The target is a putative pterin-4-alpha-carbinolamine dehydratase from Vulcanisaeta, a small protein whose relatives help recycle a pterin cofactor. The sequence used here may be a single domain of it.

Target sequence: MPLTREEVIKSLPQGWRLEGNYIVRELEFKEFMDCINFINELAQIAEAEEHHPDMIITWKHLTLRLTTHDEGGITQLDIEMARKINELISRWQGKIQSQK

The binder is an antibody Fv, a heavy-chain and a light-chain variable domain, numbered sequentially along each chain.

Starting sequence: VH: EVQLVESGGGLVQPGGSLRLSCAASGFTSSDYMVHWVRQSPGKGLEWVARIKEKTSTTRYADSVKGRFTISADTSKNTAYLQMNSLRAEDTAIYYCSRNNPNSLTLFAYWGQGTLVTVSS VL: DIQMTQSPILLSASVGDRVTITCRASQDILSEVAWYQQRTNGSPRLLIYSASSLQSGVPSRFSGSRSGTDFTLTISSLQPEDIADYYCQQYYTVLFTFGAGTKVEIK

Here is the predicted structure of the unmutated complex.
């Protein structure tokens, strides 16, 4: 069941922003292979949860976008995945140059 | 109000088949993950299979892959575990479990379990 | 496969005691650990998820923590109804695995 806009804003994890029906996080890695290695670890978490963000790579810049397509909006699954991704980001802090 | 009830367990010979059912009631969302988890004295708790009801996407533990099939009938709020080519090591209490809204991978709700005994 | 090594296997304690059960993961799994209680003749019951988040309806005497790959379930003051088996579980990968369990009893 989709969250209201107000519920999303109240629950939005640090570093994520609301854009239409998506919550979005942007990262810049120090090197291209750091970005690729991060994506591979994120992929395992997404597979375990059966919930996958959009992953848009431009060289060492990564844009992550979350929504629940089957529900037509943002759900608690998106919020929880964003929190998991933030935990993974903390492990990768030494490899990340920009988080906007 | 939330209830999961397993059925279909019993005694079966090695190589035989059984079909387990998990009837659900009191759930307000149809986008749920259903898991089967089994428990035996020798191996403890062991995840067996899962199905995401809305997409019918399935995953299996290596120990049952190719022999067990999980399915769901959303019109009946029931999931099934078809177990073929049963072996002695499949002897266990089989639980179904469903997630809570925070994560598809948590075993938040559990049924009472149904016993499967594979013996000559 | 990710191994979850649970200790102790058996724990005897008195009512009111602080009880600690430990699980060690064979690799870094972030905080993707849950804890379950199973009373005699009962089904497992989710207590803790995300290493330290208390499931709704679970008494506040239960808590969880993480230090690296070591995960801990604590019962701050053991009650008679806490006699049960306790299991940790990793859900970091698709192939979910459980610890072998800890039997808690009153001495």
């Amino acid at each position: 069941m989709p969250l209201t806009r107000e519920e999303v804003i109240k629950s939005l994890p640090q570093g994520w922003r609301l854009e239409g029906n998506y919550i979005v996080r942007e990262l810049e890695f120090k090197e291209f292979m750091d970005c690729i290695n991060f994506i591979n670890e994120l992929a395992q978490i997404a597979e375990a949860e059966e919930h996958h963000p959009d992953m848009i790579i431009t060289w060492k810049h990564l844009t992550l976008r979350l929504t629940t397509h089957d529900e037509g909006g943002i759900t608690q699954l998106d919020i929880e995945m964003a929190r998991k991704i933030n935990e993974l980001i903390s492990r990768w802090q030494g490899k990340i140059q920009s988080q906007k | 109000e939330v209830q999961l009830v397993e059925s279909g367990g019993g005694l079966v010979q090695p190589g035989g088949s059984l079909r387990l059912s998990c009837a659900a009631s009191g759930f307000t969302s149809s986008d749920y993950m259903v898991h089967w988890v089994r428990q035996s004295p020798g191996k403890g708790l062991e995840w067996v299979a899962r199905i995401k009801e809305k997409t019918s996407t399935t995953r299996y533990a290596d120990s049952v892959k190719g022999r067990f099939t999980i399915s769901a009938d959303t019109s009946k709020n029931t999931a099934y575990l078809q177990m073929n080519s049963l072996r002695a090591e499949d002897t266990a209490i089989y639980y179904c479990s469903r997630n809570n809204p925070n994560s598809l991978t948590l075993f938040a709700y559990w049924g009472q379990g149904t016993l499967v005994t594979v013996s000559s | 496969d990710i191994q979850m090594t649970q200790s102790p296997i058996l724990l005897s304690a008195s009512v009111g005691d602080r009880v600690t059960i430990t699980c060690r993961a064979s690799q870094d799994i972030l905080s993707e650990v849950a804890w379950y209680q199973q009373r005699t003749n009962g089904s497992p019951r989710l207590l803790i998820y995300s290493a330290s988040s208390l499931q709704s309806g679970v008494p506040s005497r239960f808590s969880g923590s993480r230090s690296g790959t070591d995960f801990t379930l604590t019962i701050s003051s053991l009650q008679p109804e806490d006699i049960a088996d306790y299991y940790c579980q990793q859900y970091y990968t698709v192939l979910f695995t459980f610890g072998a369990g800890t039997k808690v009893e009153i001495k």

The site is mostly helical and strongly charged. Target E47, E49, E50, D70, E71, E80 and E87 supply negative charge, K84 and R91 supply positive charge, and I45, A48, L77 and L88 offer small greasy patches. In the starting model, heavy-chain R50 and R59 pair with target acids, heavy-chain K54 reaches E71, and the light chain's first loop covers K84, E87 and R91.

Every structure here is computed, and every effect reported rests on how a structure prediction model rates the interface, not on a measurement. Each mutant is built on the working design, the best so far.

### Trial 1: CDR-H1, CDR-H2 and CDR-L1

This mutant combines heavy-chain M33→Y and R50→D with light-chain L30→P and S31→F. Predicted affinity decreases sharply, and the working design stays as it was. Heavy-chain R50 had paired with target E50, while light-chain S31 hydrogen-bonded to E87; the mutant has no reliable placement on the target. Putting a negative charge at position 50, facing an acidic surface, probably hurts, though the four mutations can't be separated.

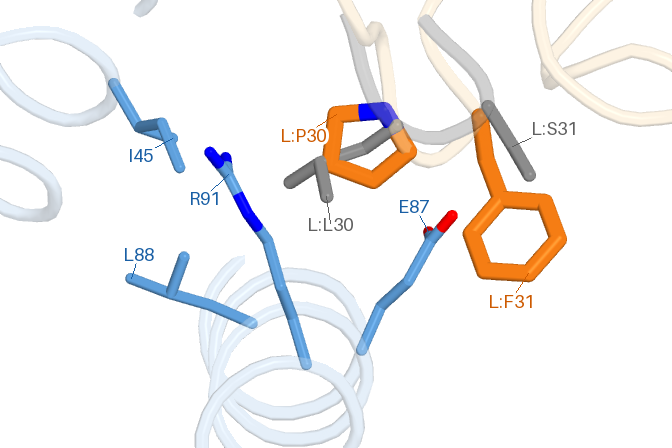
Light-chain L30→P and S31→F laid onto the earlier design's pose, with the old side chains gray, the new ones orange and target I45, E87, L88 and R91 blue. Here and below, any dashes link polar atoms that lie close in one sampled model; the discussion ignores those that don't recur across predictions.

### Trial 2: CDR-L2 and CDR-L3

The mutations are light-chain S53→R and Y91→S. The mutant comes out ahead in the prediction and becomes the working design. S53 had no lasting contact with the target; R53 forms a salt bridge with target E80, although it also sits near the like-charged R83. Position 91 makes only slight contact before and after. The new charge pair is a plausible reason for the gain, but Y91→S may contribute.

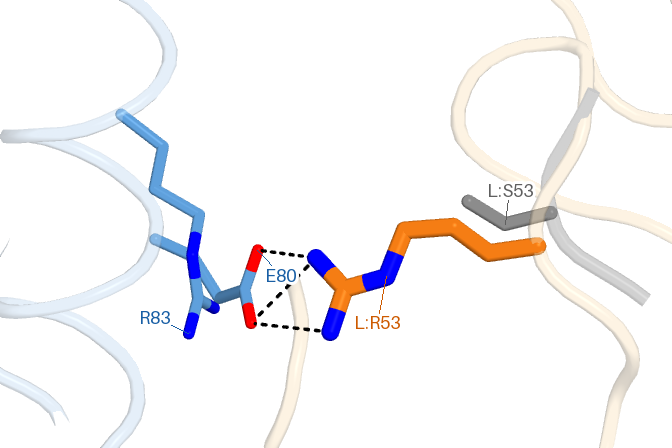
Light-chain S53→R beside target E80 and R83.

### Trial 3: CDR-L3

Here light-chain T93→R joins V94→I. Predicted affinity hardly moves, so neither mutation is carried forward. R93 rests against target Q44, just as T93 did, and I94 shifts the greasy contact from E47 to A48. The light chain's F96 also reaches A48. These are modest rearrangements of similar contacts, which fits the flat result.

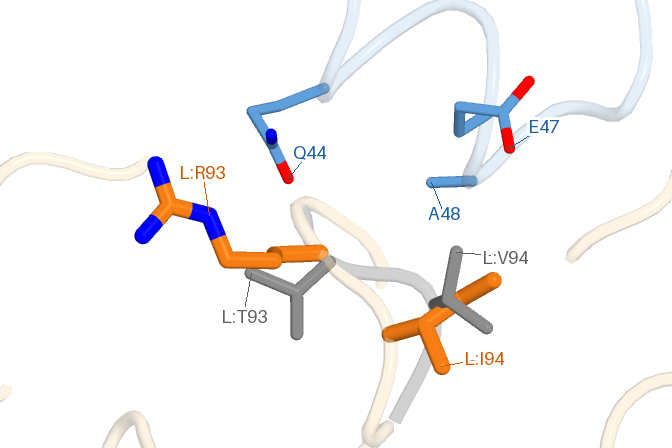
Light-chain T93→R and V94→I near target Q44, E47 and A48.

### Trial 4: CDR-L1

Three light-chain neighbors change together: L30→T, S31→R and E32→K. The mutant falls far behind in the prediction and is set aside. In the working design, L30 covers target E87, L88 and R91, S31 hydrogen-bonds to E87, and E32 pairs with K84. The model finds no dependable pose for the mutant. E32→K sets a positive charge where target K84 had a negative partner, a likely part of the problem.

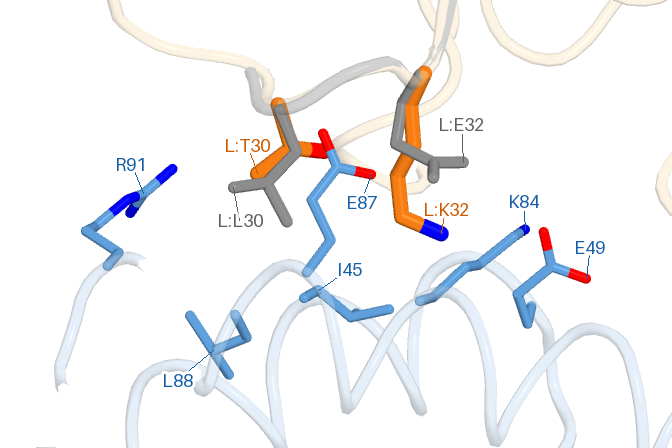
Light-chain L30→T and E32→K laid onto the earlier design's pose, with target I45, E49, K84, E87, L88 and R91.

### Trial 5: CDR-H3, CDR-L2 and CDR-L3

This mutant carries heavy-chain S103→T with light-chain R53→P and T93→P. Its predicted affinity drops steeply, leaving the working design in place. The binder shifts on the target: heavy-chain S103 gives up its hydrogen bond to E49 as T103 moves against E80, and heavy-chain K54 loses its salt bridge with E71. Uncharged P53 cannot replace R53's salt bridge with E80, which may account for some of the loss.

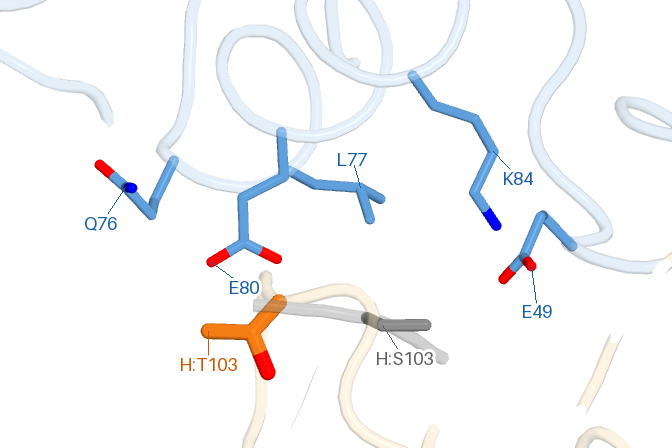
Heavy-chain S103→T with target E49, Q76, L77, E80 and K84.

### Trial 6: CDR-H2 and CDR-H3

The pair is heavy-chain R59→K and P101→I. It comes out far behind in the prediction, so the working design keeps both original residues. R59 bridges target E47 and E50, whereas P101 only grazes Q76 and L77. The mutant has no trustworthy pose. Lysine keeps the positive charge, so charge alone doesn't explain the fall, and the contacts can't say which mutation matters more.

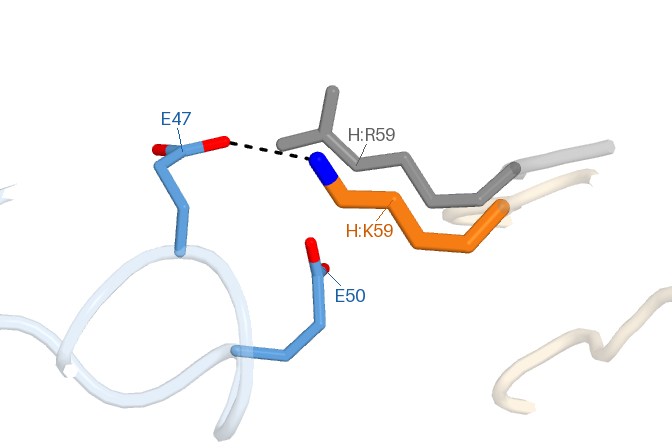
Heavy-chain R59→K with target E47 and E50.

### Trial 7: CDR-H1, CDR-H2 and CDR-L1

Heavy-chain M33→Y and T57→Y are combined with light-chain E32→Y. Predicted affinity decreases by a wide margin, and the mutant is dropped. Y33 still covers target E50, and Y57 moves to E47 with a new hydrogen bond. Light-chain Y32 touches I45, E49 and K84 but, being uncharged, loses the salt bridge with K84. Heavy-chain K54 also loses its bridge to E71. Fewer charge pairs may outweigh the added aromatic contact.

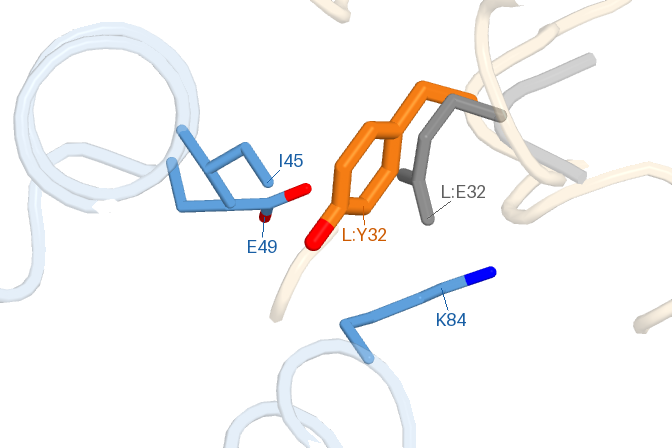
Light-chain E32→Y with target I45, E49 and K84.

### Trial 8: CDR-H2 and CDR-L3

The mutations are heavy-chain K54→R and light-chain S91→E. In the prediction this mutant lands far behind, and the working design is unchanged. R54 trades a salt bridge with target E71 for one with D70, so that position stays paired. Light-chain E91, however, brings a negative charge near target E49, a probable source of repulsion. Heavy-chain S103 and L104 both lose hydrogen bonds to E49 as well.

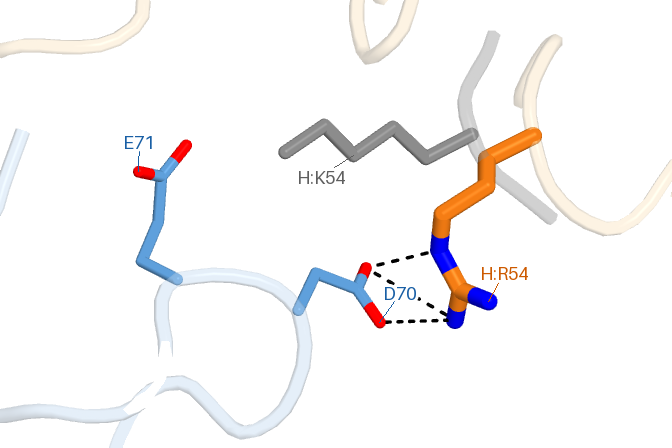
Heavy-chain K54→R with target D70 and E71.

### Trial 9: CDR-H2, CDR-H3 and CDR-L1

This mutant joins heavy-chain R59→L and T105→V to light-chain L30→Q. It does much worse in predicted affinity and is not kept. R59 had bridged target E47 and E50, T105 had hydrogen-bonded to E49, and L30 had covered E87, L88 and R91. No confident complex emerges. Leucine cannot supply R59's charge, which likely contributes, though the other two mutations may matter too.

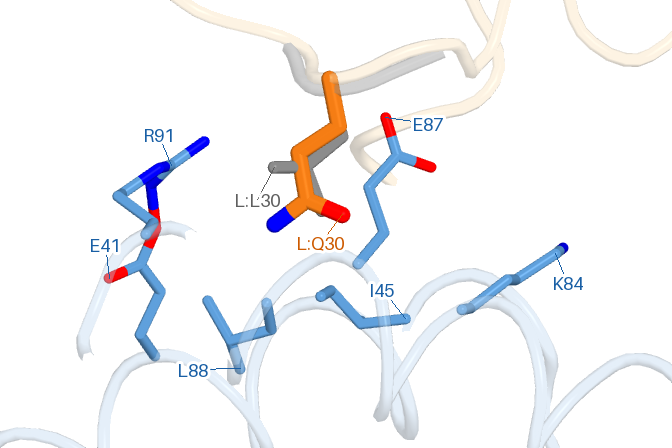
Light-chain L30→Q laid onto the earlier design's pose, with target E41, I45, K84, E87, L88 and R91.

### Trial 10: CDR-H3 and CDR-L3

Heavy-chain P101→E and L104→R come with light-chain V94→I. Predicted affinity increases, and all three mutations enter the working design. R104 keeps the backbone hydrogen bond to target E49 and adds a side-chain hydrogen bond to the backbone of E50. E101 settles against Q76 and gains a backbone pairing with L77, while heavy-chain K52 now bridges D70. A positive side chain at 104 suits this acidic patch, a reasonable but unisolated explanation.

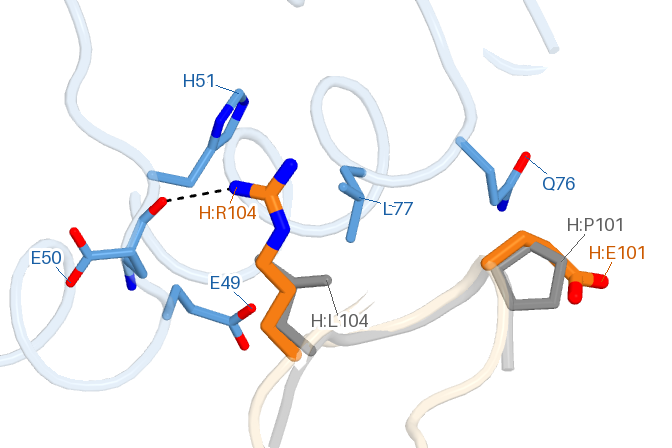
Heavy-chain L104→R and P101→E with target E49, E50, H51, Q76 and L77.

### Trial 11: CDR-L1 and CDR-L2

Two light-chain mutations are paired, S31→H and R53→K. The mutant comes out behind in the prediction, so S31 and R53 remain. H31 keeps both hydrogen bonds to target E87 and adds surface contact; K53 keeps the salt bridge with E80 and the nearby like charge of R83. The listed contacts therefore don't explain the decline.

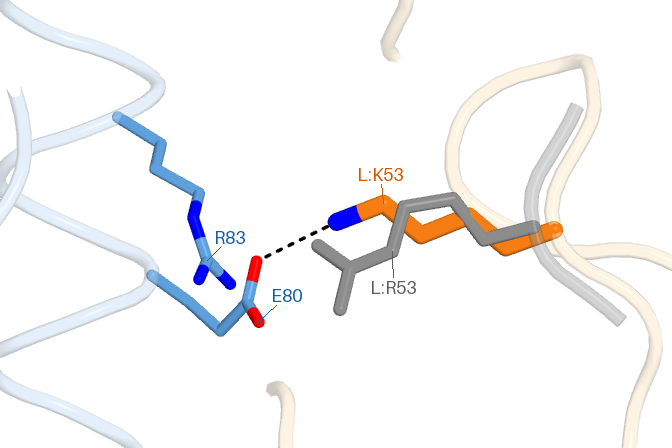
Light-chain R53→K with target E80 and R83.

### Trial 12: CDR-H3 and CDR-L2

Heavy-chain N102→Q is tested with light-chain R53→A. The prediction puts the mutant about level with the working design, which is retained. A53 loses the salt bridge with target E80, but Q102 gains a hydrogen bond to that same residue and rests on Q76. Light-chain S50 hydrogen-bonds to E80 too. The new polar contacts may offset the lost charge pair.

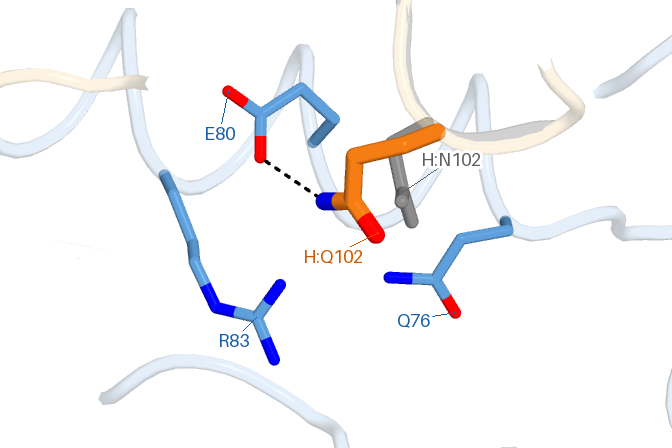
Heavy-chain N102→Q with target Q76, E80 and R83.

### Trial 13: CDR-H2, CDR-H3 and CDR-L1

The heavy chain takes K52→H, N102→S and R104→H, and the light chain D28→E. Predicted affinity decreases, and none of the four is kept. H52 no longer bridges target D70, though heavy-chain K54 picks up that pairing. H104 hydrogen-bonds to the backbone of E49 instead of E50. Light-chain E28 still touches R91 but without a salt bridge. Weaker charge pairing is a possible cause, spread over several positions.

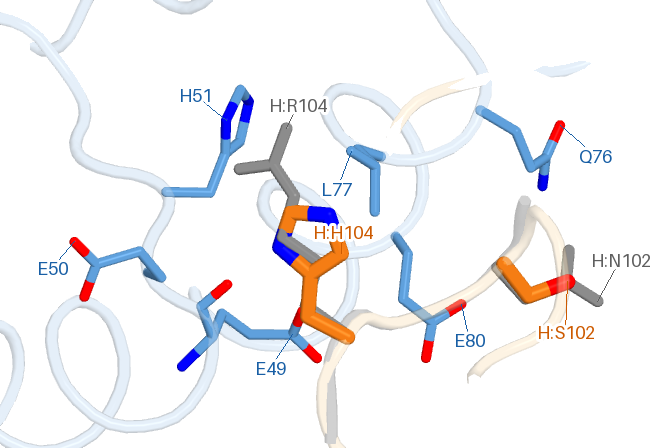
Heavy-chain R104→H and N102→S with target E49, E50, H51, Q76, L77 and E80.

### Trial 14: CDR-H1 and CDR-H3

This mutant has heavy-chain D31→A, R104→N and T105→R. It trails in the prediction, and the working design stands. A31 removes a negative charge that sat near target D70 and E71, and R105 gains a salt bridge with E49. Yet N104 loses contact with L77, and heavy-chain K52 loses its bridge to D70. Losing the positive charge at 104 may outweigh the apparent gains.

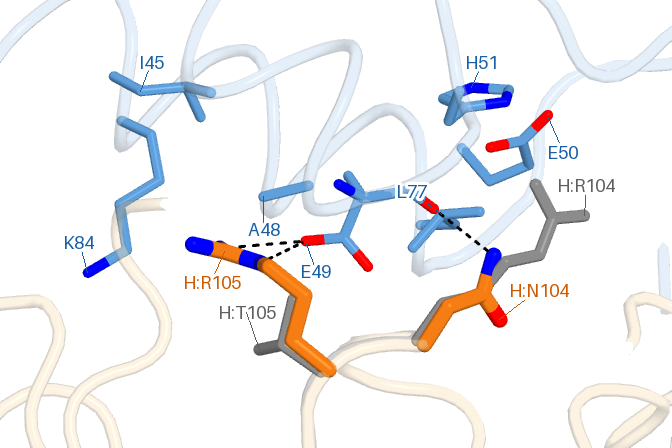
Heavy-chain R104→N and T105→R with target I45, A48, E49, E50, H51, L77 and K84.

### Trial 15: CDR-H1 and CDR-H3

Here the heavy chain carries D31→T, S103→W and R104→D. Predicted affinity falls heavily, and the mutations are discarded. W103 spreads over target E71, T75 and L77 but gives up S103's hydrogen bond to E49. D104 sits close to E80, negative against negative, and loses R104's bonds to E49 and E50. That repulsion probably contributes.

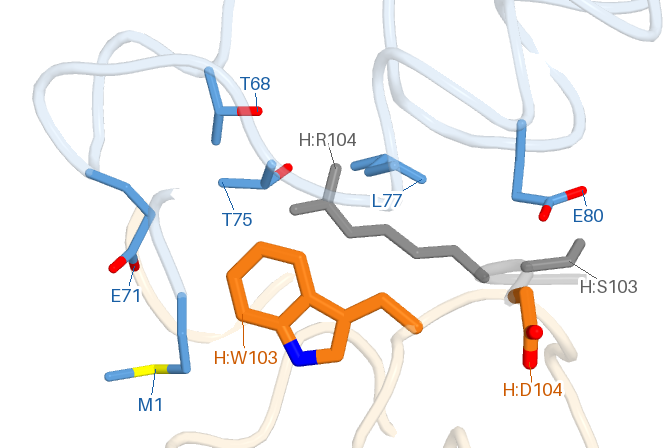
Heavy-chain R104→D and S103→W, with the old binder laid onto the new pose and target M1, T68, E71, T75, L77 and E80.

### Trial 16: CDR-H3

Heavy-chain N102→L and R104→L change together. The mutant comes out behind in the prediction, leaving N102 and R104 in place. L102 gains contact with target Q76 and E80, and L104 keeps its backbone hydrogen bond to E49. What disappears is R104's side-chain hydrogen bond to the backbone of E50, along with heavy-chain K52's bridge to D70. Greasy side chains seem a poor exchange for polar ones here.

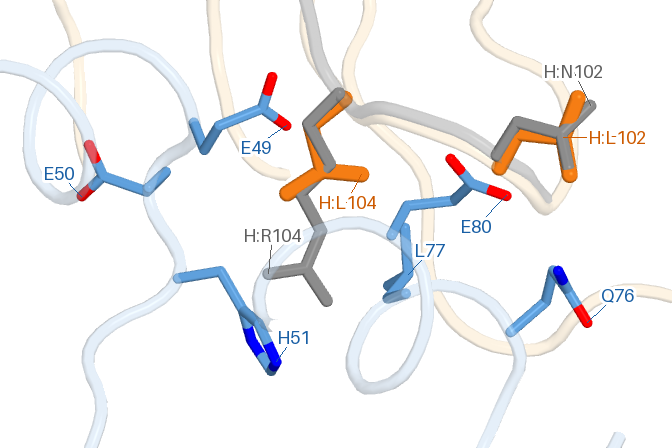
Heavy-chain R104→L and N102→L with target E49, E50, H51, Q76, L77 and E80.

### Trial 17: CDR-H3, CDR-L1 and CDR-L3

The mutations are heavy-chain T105→S and L106→I with light-chain E32→Q and T93→R. Predicted affinity increases, and this mutant becomes the working design. S105 hydrogen-bonds to target E49, and R93 rests more firmly on Q44. Q32 gives up the salt bridge with K84 but no longer places a negative charge near E49 and E87. Relief of that repulsion may help; position 106 has no lasting contact either way.

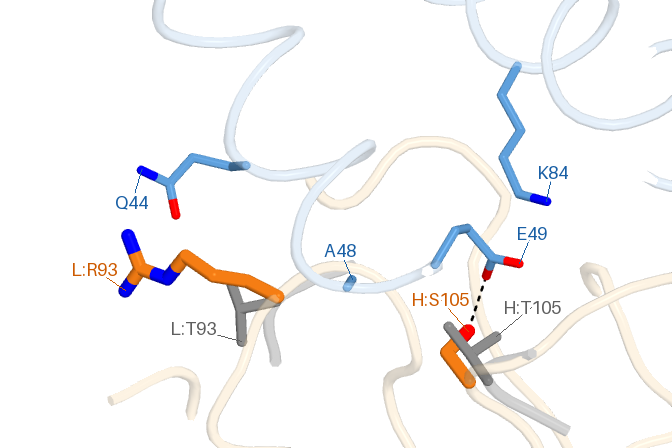
Heavy-chain T105→S and light-chain T93→R with target Q44, A48, E49 and K84.

### The final design

The last mutant is the best overall, with predicted affinity far ahead of the starting design.

Final sequence: VH: EVQLVESGGGLVQPGGSLRLSCAASGFTSSDYMVHWVRQSPGKGLEWVARIKEKTSTTRYADSVKGRFTISADTSKNTAYLQMNSLRAEDTAIYYCSRNNENSRSIFAYWGQGTLVTVSS VL: DIQMTQSPILLSASVGDRVTITCRASQDILSQVAWYQQRTNGSPRLLIYSASRLQSGVPSRFSGSRSGTDFTLTISSLQPEDIADYYCQQSYRILFTFGAGTKVEIK

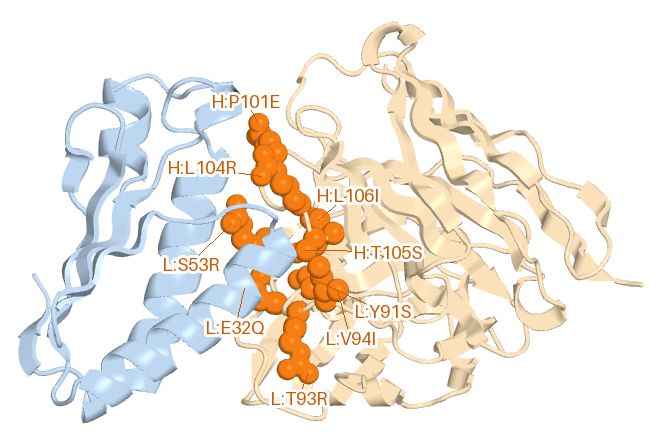
The whole final complex, target pale blue and binder pale orange, with side chains that differ from the start as orange spheres.

### What this target wants from a binder

The predictions favor positive side chains over the target's acidic surface. Heavy-chain R50 and R59 anchor E47 and E50; the mutants that replace them all fare far worse, even with lysine at 59, though always alongside other mutations. Heavy-chain K52 and K54 serve D70. At heavy-chain 104, arginine appears in the gains, while histidine, asparagine, aspartate and leucine all appear in losses, again in combinations.

Light-chain 53 also favors a positive residue facing E80, but less strictly: alanine holds level when heavy-chain N102→Q accompanies it. Small polar residues suit heavy-chain 103 and 105, where serine hydrogen-bonds to E49. On the light chain, keeping D28 against R91, L30 over E87 and L88, and S31 bonded to E87 looks prudent. Position 32 tolerates glutamine in a winning combination, whereas lysine and tyrosine appear only in large losses.

The main thing to avoid is new negative charge near E49, E50 or E80. Extra surface contact is no safe substitute for a lost polar or charged one, as the tryptophan at heavy-chain 103 and the leucines at 102 and 104 suggest. Because nearly every mutant mixes several mutations, these are leanings of the model, not proven rules.